The target is Nodulation protein L from Pelagibaculum spongiae, or possibly one domain of it.

Target sequence: MHSAVKKMLSGKNYNCLDEQLSQLRLQCQKKMQLFNLVDITDSAMVKQNMRELVPNMAKNALINQPFYCSYGIHLLIGEESFINFNCTILDNAWVTIGSRCMLGPNVQIYTAAHDLDSELRAQGIEKALPVTIEDDVWIGGGAIILPGVKIGKRSVIGAGAVITKDIPADSRAVGNPAQVILQK

Starting minibinder sequence: SKSFRQTYEEFRRRLKRARERIRAEKESGRASDDDVFERYQRLFRFAADWMDPLDAALLAEAS

Folding the sequences together gives this model.
């Protein structure tokens, strides 16, 4: 593991302009292009390009094209999970998706944010915090998951929700910022 | 609400049964890895069609 990658995964400040990180993102972009442009009727090539883009996904998990990610290699996807089309997962830190999860279209998962100070931002300073989606979670289309969030098992996230804080297991959350629905 | 809960539980039961069926075919050796991949593709394509009604029920419950 490169020292720049280790720093990025650590949750400490890192420089996103680092040459090694830039090369990894370029490799990911090439793999994304191949996956997103492959003839969808060629199931073998779809499967191959999917696994090359996201090598740490379970064999029986699926991603619909188009799909976008920053690295692809820091994304774990458990068995029988499904990511619908037009999702974006910025895996600058680990993104762990458990088993039997269902992500609707246009779901966005962010692990990284630039520094708010304009000078540090111009220098490329970022932090990345991991996101965890536990087993059996359903995420409605268009939801946005912010850095460092953990979504507990069997929870349901409403379409278009913006998740800014951890969601307990067995919960339903909606809105921006998302609120857990009190049992009615 | 009972409407969201009923729809969600039906969806979960159907998805669970379909997953069990695919697993059984793989374990029996009758389906290749490529066959299993295609069966999951088909399952998730149909499952995605259910997501709109569930989203509608959840949003109605929150309103």
């Amino acid at each position: 593991m490169h020292s720049a990658v280790k720093k990025m995964l650590s949750g400490k400040n890192y420089n996103c302009l680092d040459e090694q990180l830039s090369q990894l993102r370029l490799q990911c972009q090439k793999k994304m292009q191949l996956f997103n442009l492959v003839d969808i009727t060629d199931s073998a090539m779809v499967k191959q390009n999917m696994r090359e883009l996201v090598p740490n996904m379970a064999k029986n998990a699926l991603i619909n094209q188009p799909f976008y990610c920053s690295y692809g290699i820091h994304l774990l996807i458990g068995e029988e999970s499904f990511i619908n089309f037009n999702c974006t997962i910025l895996d600058n830190a680990w993104v762990t998706i458990g088993s039997r999860c269902m992500l609707g279209p246009n779901v966005q998962i962010y692990t990284a944010a630039h520094d708010l100070d304009s000078e540090l931002r111009a220098q490329g300073i970022e932090k990345a915090l991991p996101v965890t989606i536990e087993d059996d979670v359903w995420i409605g289309g268009g939801a946005i998951i912010l850095p460092g969030v953990k979504i507990g098992k069997r929870s349901v996230i409403g379409a278009g929700a913006v998740i800014t804080k951890d969601i307990p297991a067995d919960s339903r959350a909606v809105g921006n910022p998302a609120q857990v629905i009190l049992q009615k | 609400s009972k409407s969201f809960r009923q729809t969600y539980e039906e969806f979960r039961r159907r998805l669970k049964r379909a997953r069990e069926r695919i697993r059984a075919e793989k374990e029996s050796g009758r389906a290749s890895d490529d066959d299993v991949f295609e069966r999951y593709q088909r399952l998730f394509r149909f499952a995605a069609d259910w997501m709109d009604p569930l989203d509608a029920a959840l949003l109605a419950e929150a309103s």

All structures and effects on binding described here are predicted by computation, and none is an experimental result.

## Asparagine at 40

What does Y40N do in the binder's second helix? The modelled interface deteriorates sharply. In the parent, which so far is the starting design, Tyr40 lies against target Asn60, Leu62 and Glu80 and hydrogen-bonds to Glu80. The variant cannot be placed reliably on the target. Asparagine can also form hydrogen bonds, but it probably lacks the reach and the broad ring needed here.

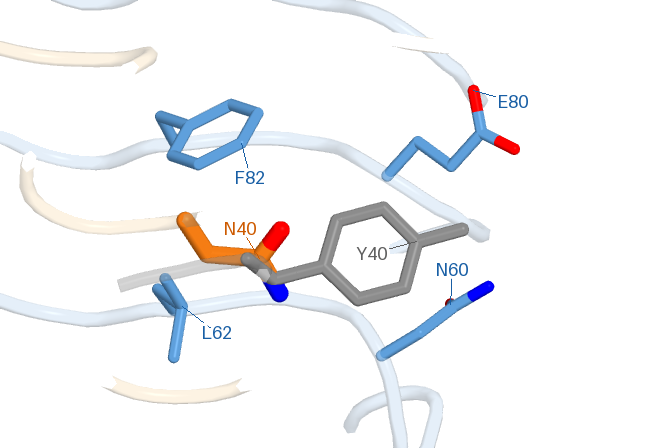
Y40N beside target Asn60, Leu62 and Glu80, with the old side chain in gray, the new one in orange and target residues in blue. Each close-up shows one of several predicted models, with close polar atoms joined by dashes; a bond that most other predictions lack is treated as absent in the text.

## Glutamate at 19

How does the first helix respond to R19E? The predicted effect is strongly negative. Binder Arg19 hydrogen-bonds to the backbone of target Glu80 and rests against both that residue and target Arg100. With glutamate, no dependable pose emerges. The new side chain cannot donate that hydrogen bond, and it may also be repelled by the negative charge of Glu80.

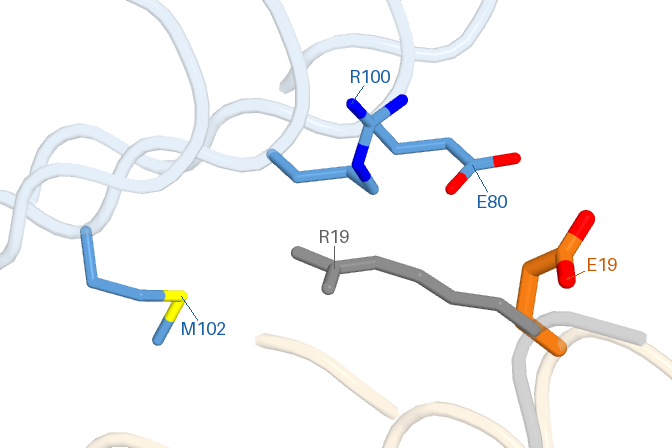
R19E with target Glu80, Arg100 and Met102.

## Valine at 44

What if one hydrophobic residue replaces another, as in F44V? Computed binding goes down steeply. From the second helix, binder Phe44 reaches target Leu62, Glu80, Phe82 and Met102, a largely nonpolar patch. The variant's position on the target is uncertain. Valine probably leaves much of the ring's space empty, and it is also less suited to a helix.

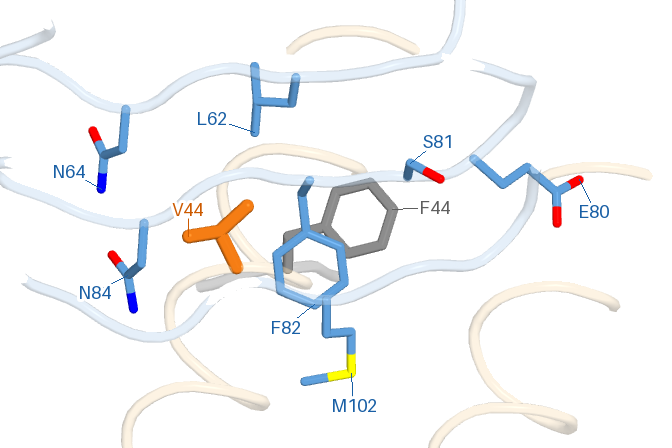
F44V among target Leu62, Glu80, Phe82 and Met102.

## Glutamate at 11

What follows from F11E in the first helix? This mutation is predicted to be highly deleterious. Binder Phe11 sits against Trp138, in a target loop, and the variant has no trustworthy pose. A likely reason is that glutamate gives up the contact between aromatic rings and puts a charge where it is costly to shield from water.

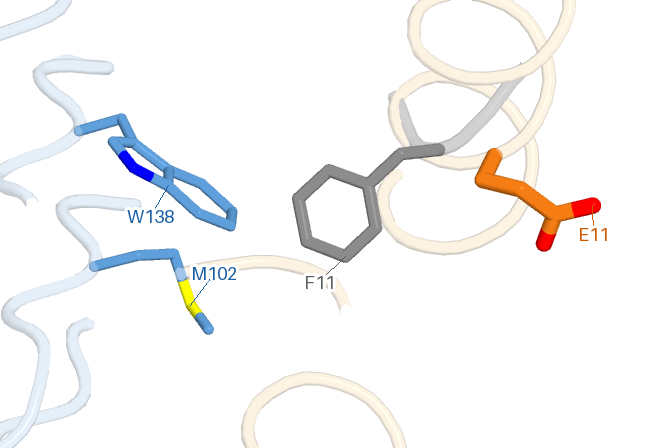
F11E near target Met102 and Trp138, with the variant laid onto the parent's pose.

## Positions 33 and 61

What happens when D33N/E61Y removes two acids from the second helix? The modelled interface deteriorates greatly. In the parent, binder Asp33 only grazes target Lys47, while binder Glu61 forms a salt bridge with target Arg172. The variant finds no convincing placement. Tyrosine cannot keep that salt bridge, but this pair alone does not tell us which mutation is responsible.

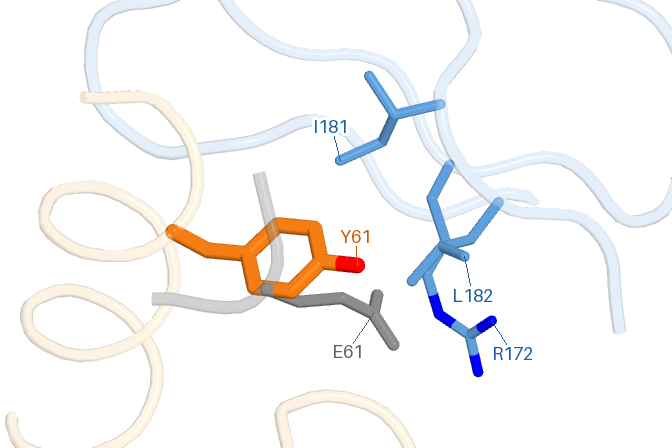
E61Y beside target Arg172, Ile181 and Leu182.

## Positions 8 and 51

How does Y8W/M51Q, with one mutation in each helix, compare with the parent? Computed binding goes down. Binder Tyr8 contacts target Val156, and binder Met51 lies against target Gly104 and Trp138. The model cannot settle where the variant sits. Tryptophan may be too bulky or glutamine too polar, and the result does not separate these possibilities.

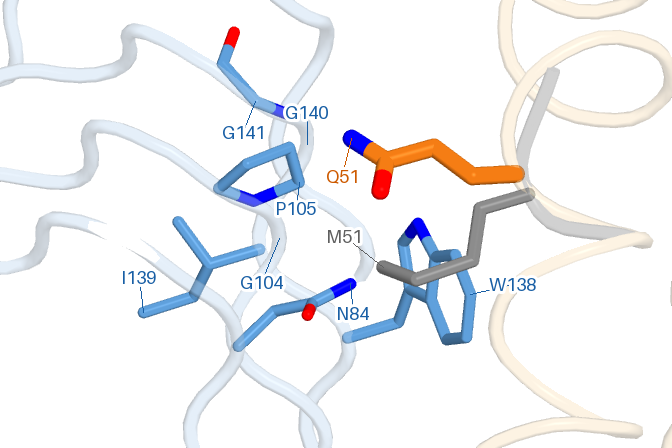
M51Q with target Gly104, Pro105 and Trp138.

## Asparagine at 33

And what does D33N do by itself? The predicted effect is again strongly negative, so the earlier double mutation cannot be used to judge E61Y. Binder Asp33 makes only marginal contact with target Lys47, yet the pose becomes unreliable with asparagine. That contact hardly explains so large a loss. The charge may help attract Lys47 or stabilize the start of the binder's second helix.

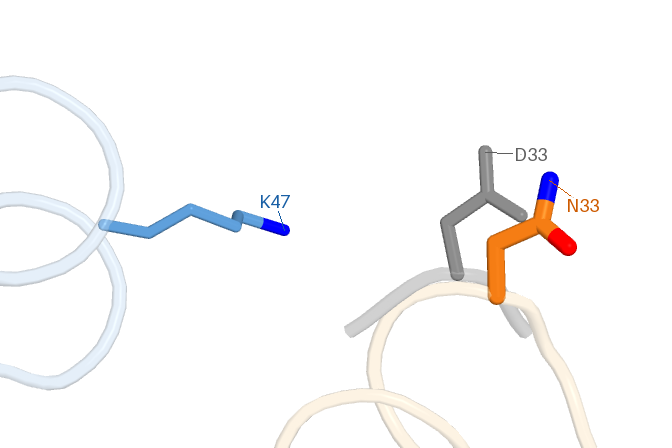
D33N near target Lys47.

## Threonine at 38

Does E38T, further along the same helix, make a difference? It is predicted to be neutral, and the parent stays as it is. Binder Glu38 just brushes target Ser43, and threonine makes no lasting contact with the target. In this parent, the position appears to contribute little to the interface.

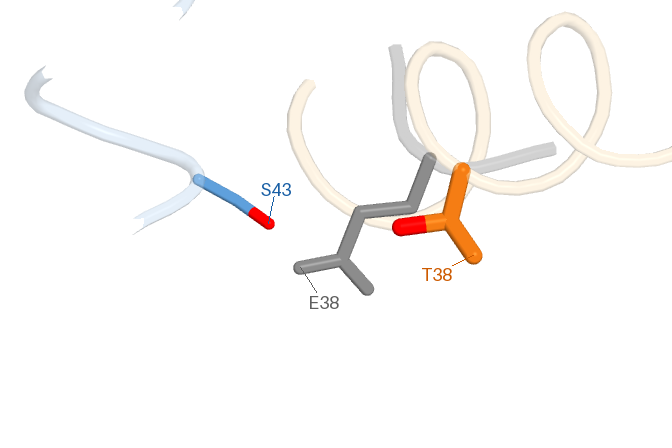
E38T beside target Ser43.

## Positions 44 and 54

What comes of putting two branched side chains into the second helix with F44I/L54V? Computed binding goes down a long way. The parent uses Phe44 to cover target Leu62, Glu80, Phe82 and Met102, and Leu54 to contact target Trp138. No clear binding arrangement is found for the variant. The result resembles F44V and fits a need for the ring, although shortening Leu54 may contribute too.

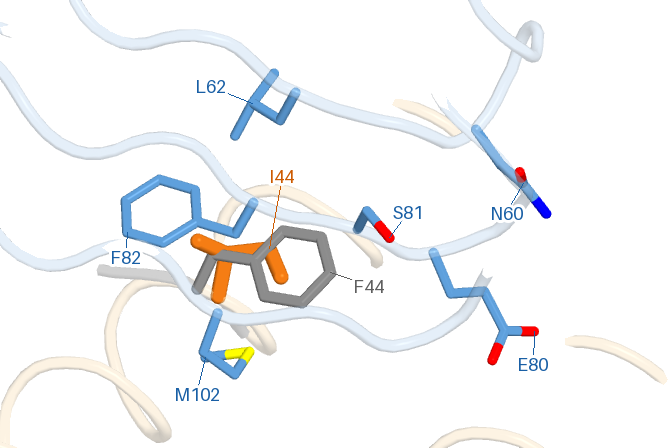
F44I among target Leu62, Glu80, Phe82 and Met102.

## Positions 5 and 54

Which way does R5S/L54F move the design? The modelled interface deteriorates. Binder Arg5, early in the first helix, lies close to the like charge of target Arg172, while binder Leu54 meets target Trp138. The variant's pose is left in doubt. Serine should relieve the repulsion, but it favors helices less, and phenylalanine could crowd Trp138, so either mutation might account for the loss.

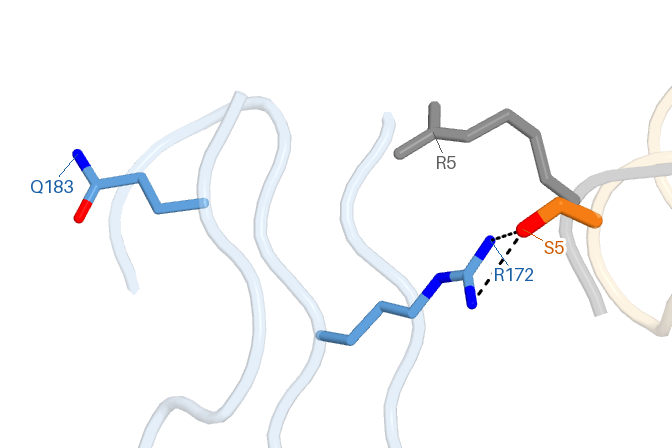
R5S with target Arg172 and Gln183.

## Arginine at 41

What is the effect of Q41R in the second helix? The predicted effect is positive, and this variant becomes the parent. Binder Gln41 simply rests against target Leu62. Arginine keeps that contact and adds hydrogen bonds to target Ser43 and the backbone of target Ile40. Nearby, binder Phe37 gains contact with target Val46, and binder Glu38 now hydrogen-bonds to Ser43. Arginine seems to suit the site because its long stem can lie along a nonpolar residue while its tip reaches polar partners.

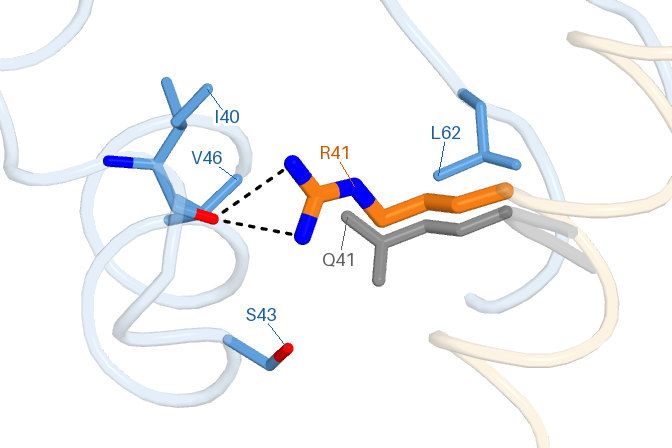
Q41R with target Ile40, Ser43, Val46 and Leu62.

## Positions 23 and 44

How does this parent take R23H/F44V? The combination is predicted to be severely deleterious. Binder Arg23, in the first helix, forms a salt bridge with target Glu80, and binder Phe44 still covers the patch around target Phe82. The variant cannot be positioned with any certainty. Histidine is shorter and mostly uncharged, making it an unlikely substitute, but F44V causes a large loss alone in the starting design and could explain this one.

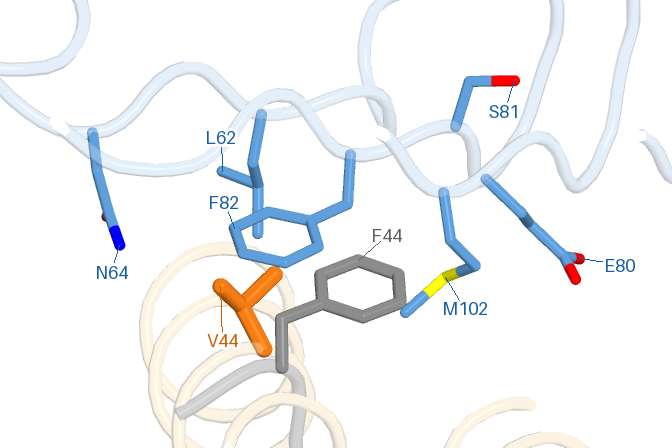
F44V beside target Leu62, Glu80, Phe82 and Met102.

## Positions 5 and 8

What about R5E/Y8F, both in the first helix? The modelled interface improves, and both mutations pass into the new parent. Binder Arg5 has no persistent target contact in the Q41R design, whereas Glu5 forms salt bridges with target Arg172 and Lys184 and touches target Leu182. Binder Phe8 keeps tyrosine's contact with target Val156 and also meets target Trp138.

The second helix changes its contacts as well. Binder Asp55 gains hydrogen bonds to target Trp138 and the backbone of target Gly141. Binder Leu58 and Glu61 lose their contact and salt bridge, respectively, with Arg172, and binder Ala62 leaves target Ile181. Charge pairing and better nonpolar contact are both plausible causes of the gain, and this variant cannot divide the credit.

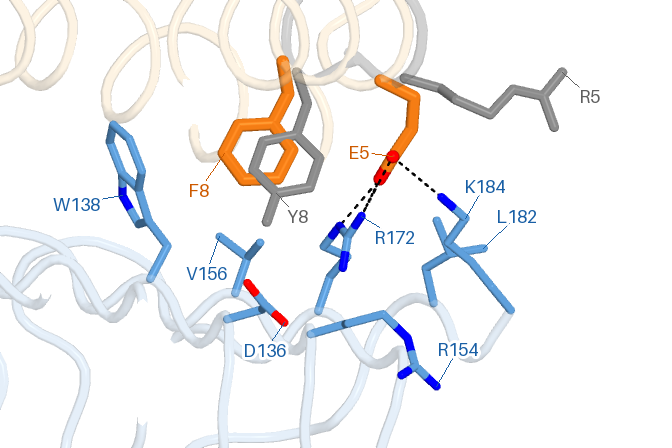
R5E/Y8F with target Trp138, Val156, Arg172, Leu182 and Lys184.

## Positions 15 and 40

What does L15R/Y40R do by adding an arginine to each helix? Computed binding goes down sharply. In this parent, binder Leu15 has no stable target contact, while binder Tyr40 touches target Asn60 and hydrogen-bonds to target Glu80. The variant lacks a credible pose. Arginine at 40 could in principle pair with Glu80, but any such benefit does not offset the combined cost of replacing the ring and the leucine.

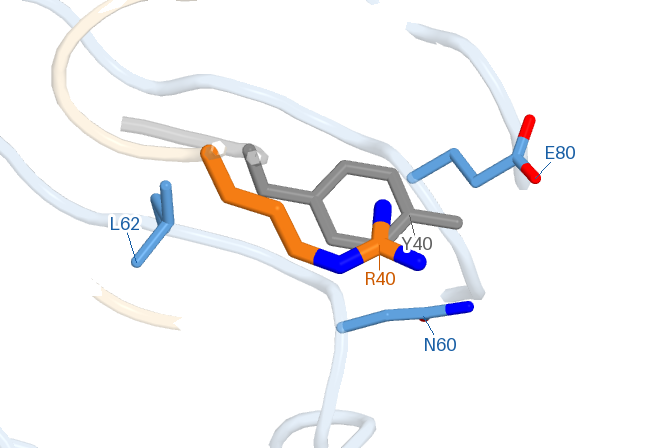
Y40R near target Asn60, Leu62 and Glu80.

## Histidine at 19

How does R19H compare with the parent? The modelled interface deteriorates markedly. Binder Arg19 still lies against target Glu80 and Arg100 and bonds to the Glu80 backbone, whereas the histidine variant has no well-defined placement. Since histidine adds no negative charge, repulsion cannot explain both this result and R19E. Together they suggest that arginine's reach and positively charged, hydrogen-donating tip are what count.

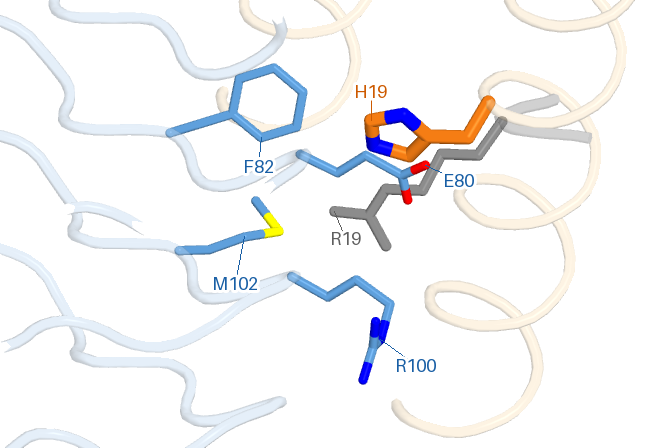
R19H with target Glu80, Arg100 and Met102.

## Arginine at 15

What does L15R do alone? The predicted effect is heavily negative, which leaves the role of Y40R in the earlier pair unresolved. Binder Leu15 touches target Met102 in the starting design but makes no consistent target contact in this parent, so lost contacts do not explain why the variant's pose is unreliable. Arginine may disturb the packing between the binder's helices or bring a like charge toward target Arg100.

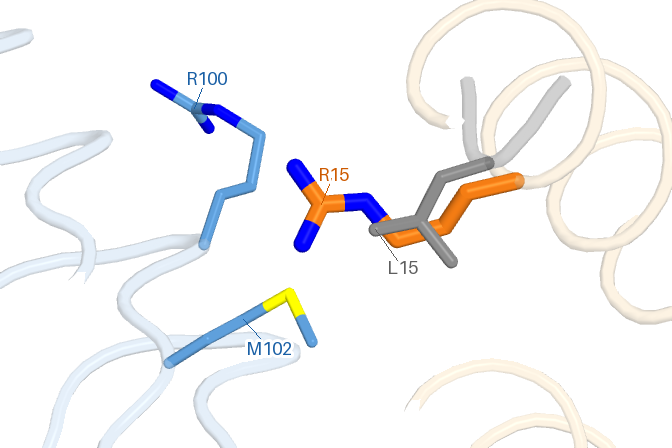
L15R near target Arg100 and Met102.

## Glutamine at 51

And M51Q on its own? Computed binding is essentially unchanged, and the mutation is not carried forward. Binder Met51 contacts target Met102, Gly104 and Trp138. Glutamine keeps the latter two and trades Met102 for target Pro105, while binder Ala47 gains contact with target Phe82. A polar side chain of similar length thus seems acceptable. This points toward Y8W as the cause of the loss in Y8W/M51Q, though the parents differ.

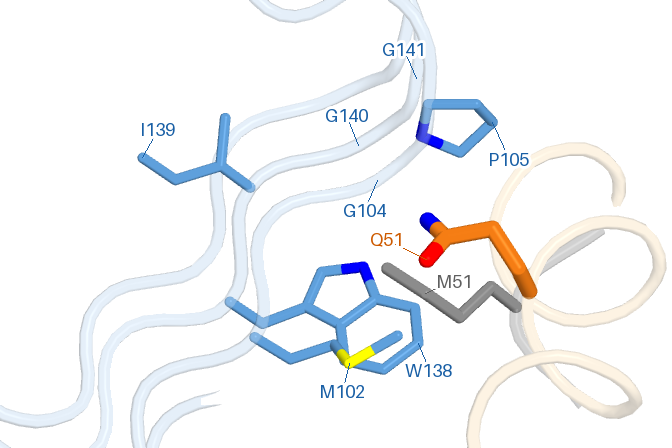
M51Q among target Met102, Gly104, Pro105 and Trp138.

## Alanine at 5

What happens with E5A? It is predicted to be deleterious. Binder Glu5 pairs with target Arg172 and Lys184 and touches target Leu182, whereas alanine only skims Arg172. Binder Asp55 also loses its bond to the backbone of target Gly141. Binder Leu58 and Glu61 return to Arg172, but apparently do not compensate. Because Phe8 is present throughout, this comparison supports a contribution from the glutamate itself.

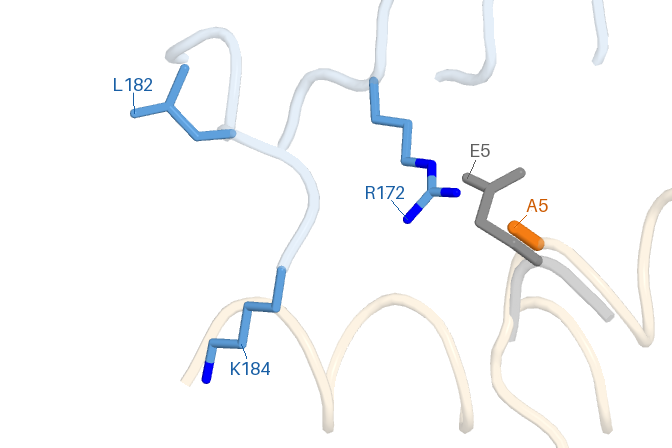
E5A with target Arg172, Leu182 and Lys184.

## The resulting design

The best design overall carries R5E/Y8F/Q41R. Its predicted binding is far better than that of the starting design, and its interface is modelled with confidence.

Final sequence: SKSFEQTFEEFRRRLKRARERIRAEKESGRASDDDVFERYRRLFRFAADWMDPLDAALLAEAS

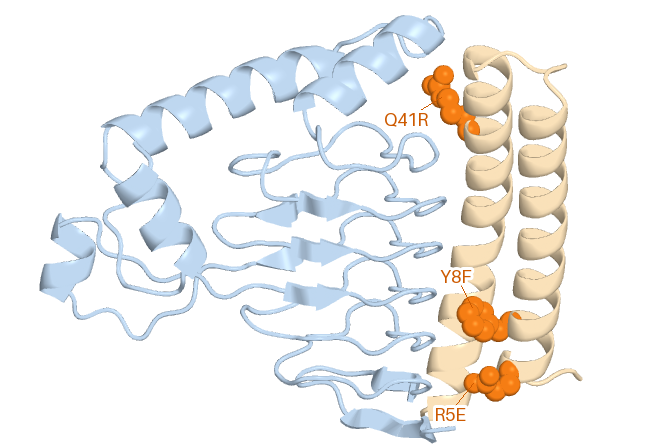
The whole final complex, with the target in pale blue, the binder in pale orange and the side chains that differ from the start as orange spheres.

So what does this target want from a binder? The predictions favor aromatic rings at three binder positions: Phe11 against target Trp138, Tyr40 hydrogen-bonding to target Glu80, and Phe44 over target Leu62, Phe82 and Met102. Phenylalanine also fits binder position 8, beside target Trp138 and Val156, though its own contribution is not isolated.

Around these rings, the predictions favor long polar side chains with well-placed partners. Binder Arg19 reaches the backbone of target Glu80, binder Arg41 reaches target Ser43 and the backbone of target Ile40, and binder Glu5 pairs with target Arg172 and Lys184. The modelled interface also retains salt bridges from binder Arg23 to target Glu80 and from binder Asp34 to target Lys47, neither tested alone.

Binder position 51 tolerates glutamine, and position 38 tolerates threonine in the starting design. The predictions argue against shrinking the rings at binder positions 40 and 44, putting glutamate at 11 or arginine at 15, replacing Arg19, and removing the negative charge at 5 or 33. Binder Leu15 and Asp33 show that a residue with little direct target contact can still matter greatly to predicted binding.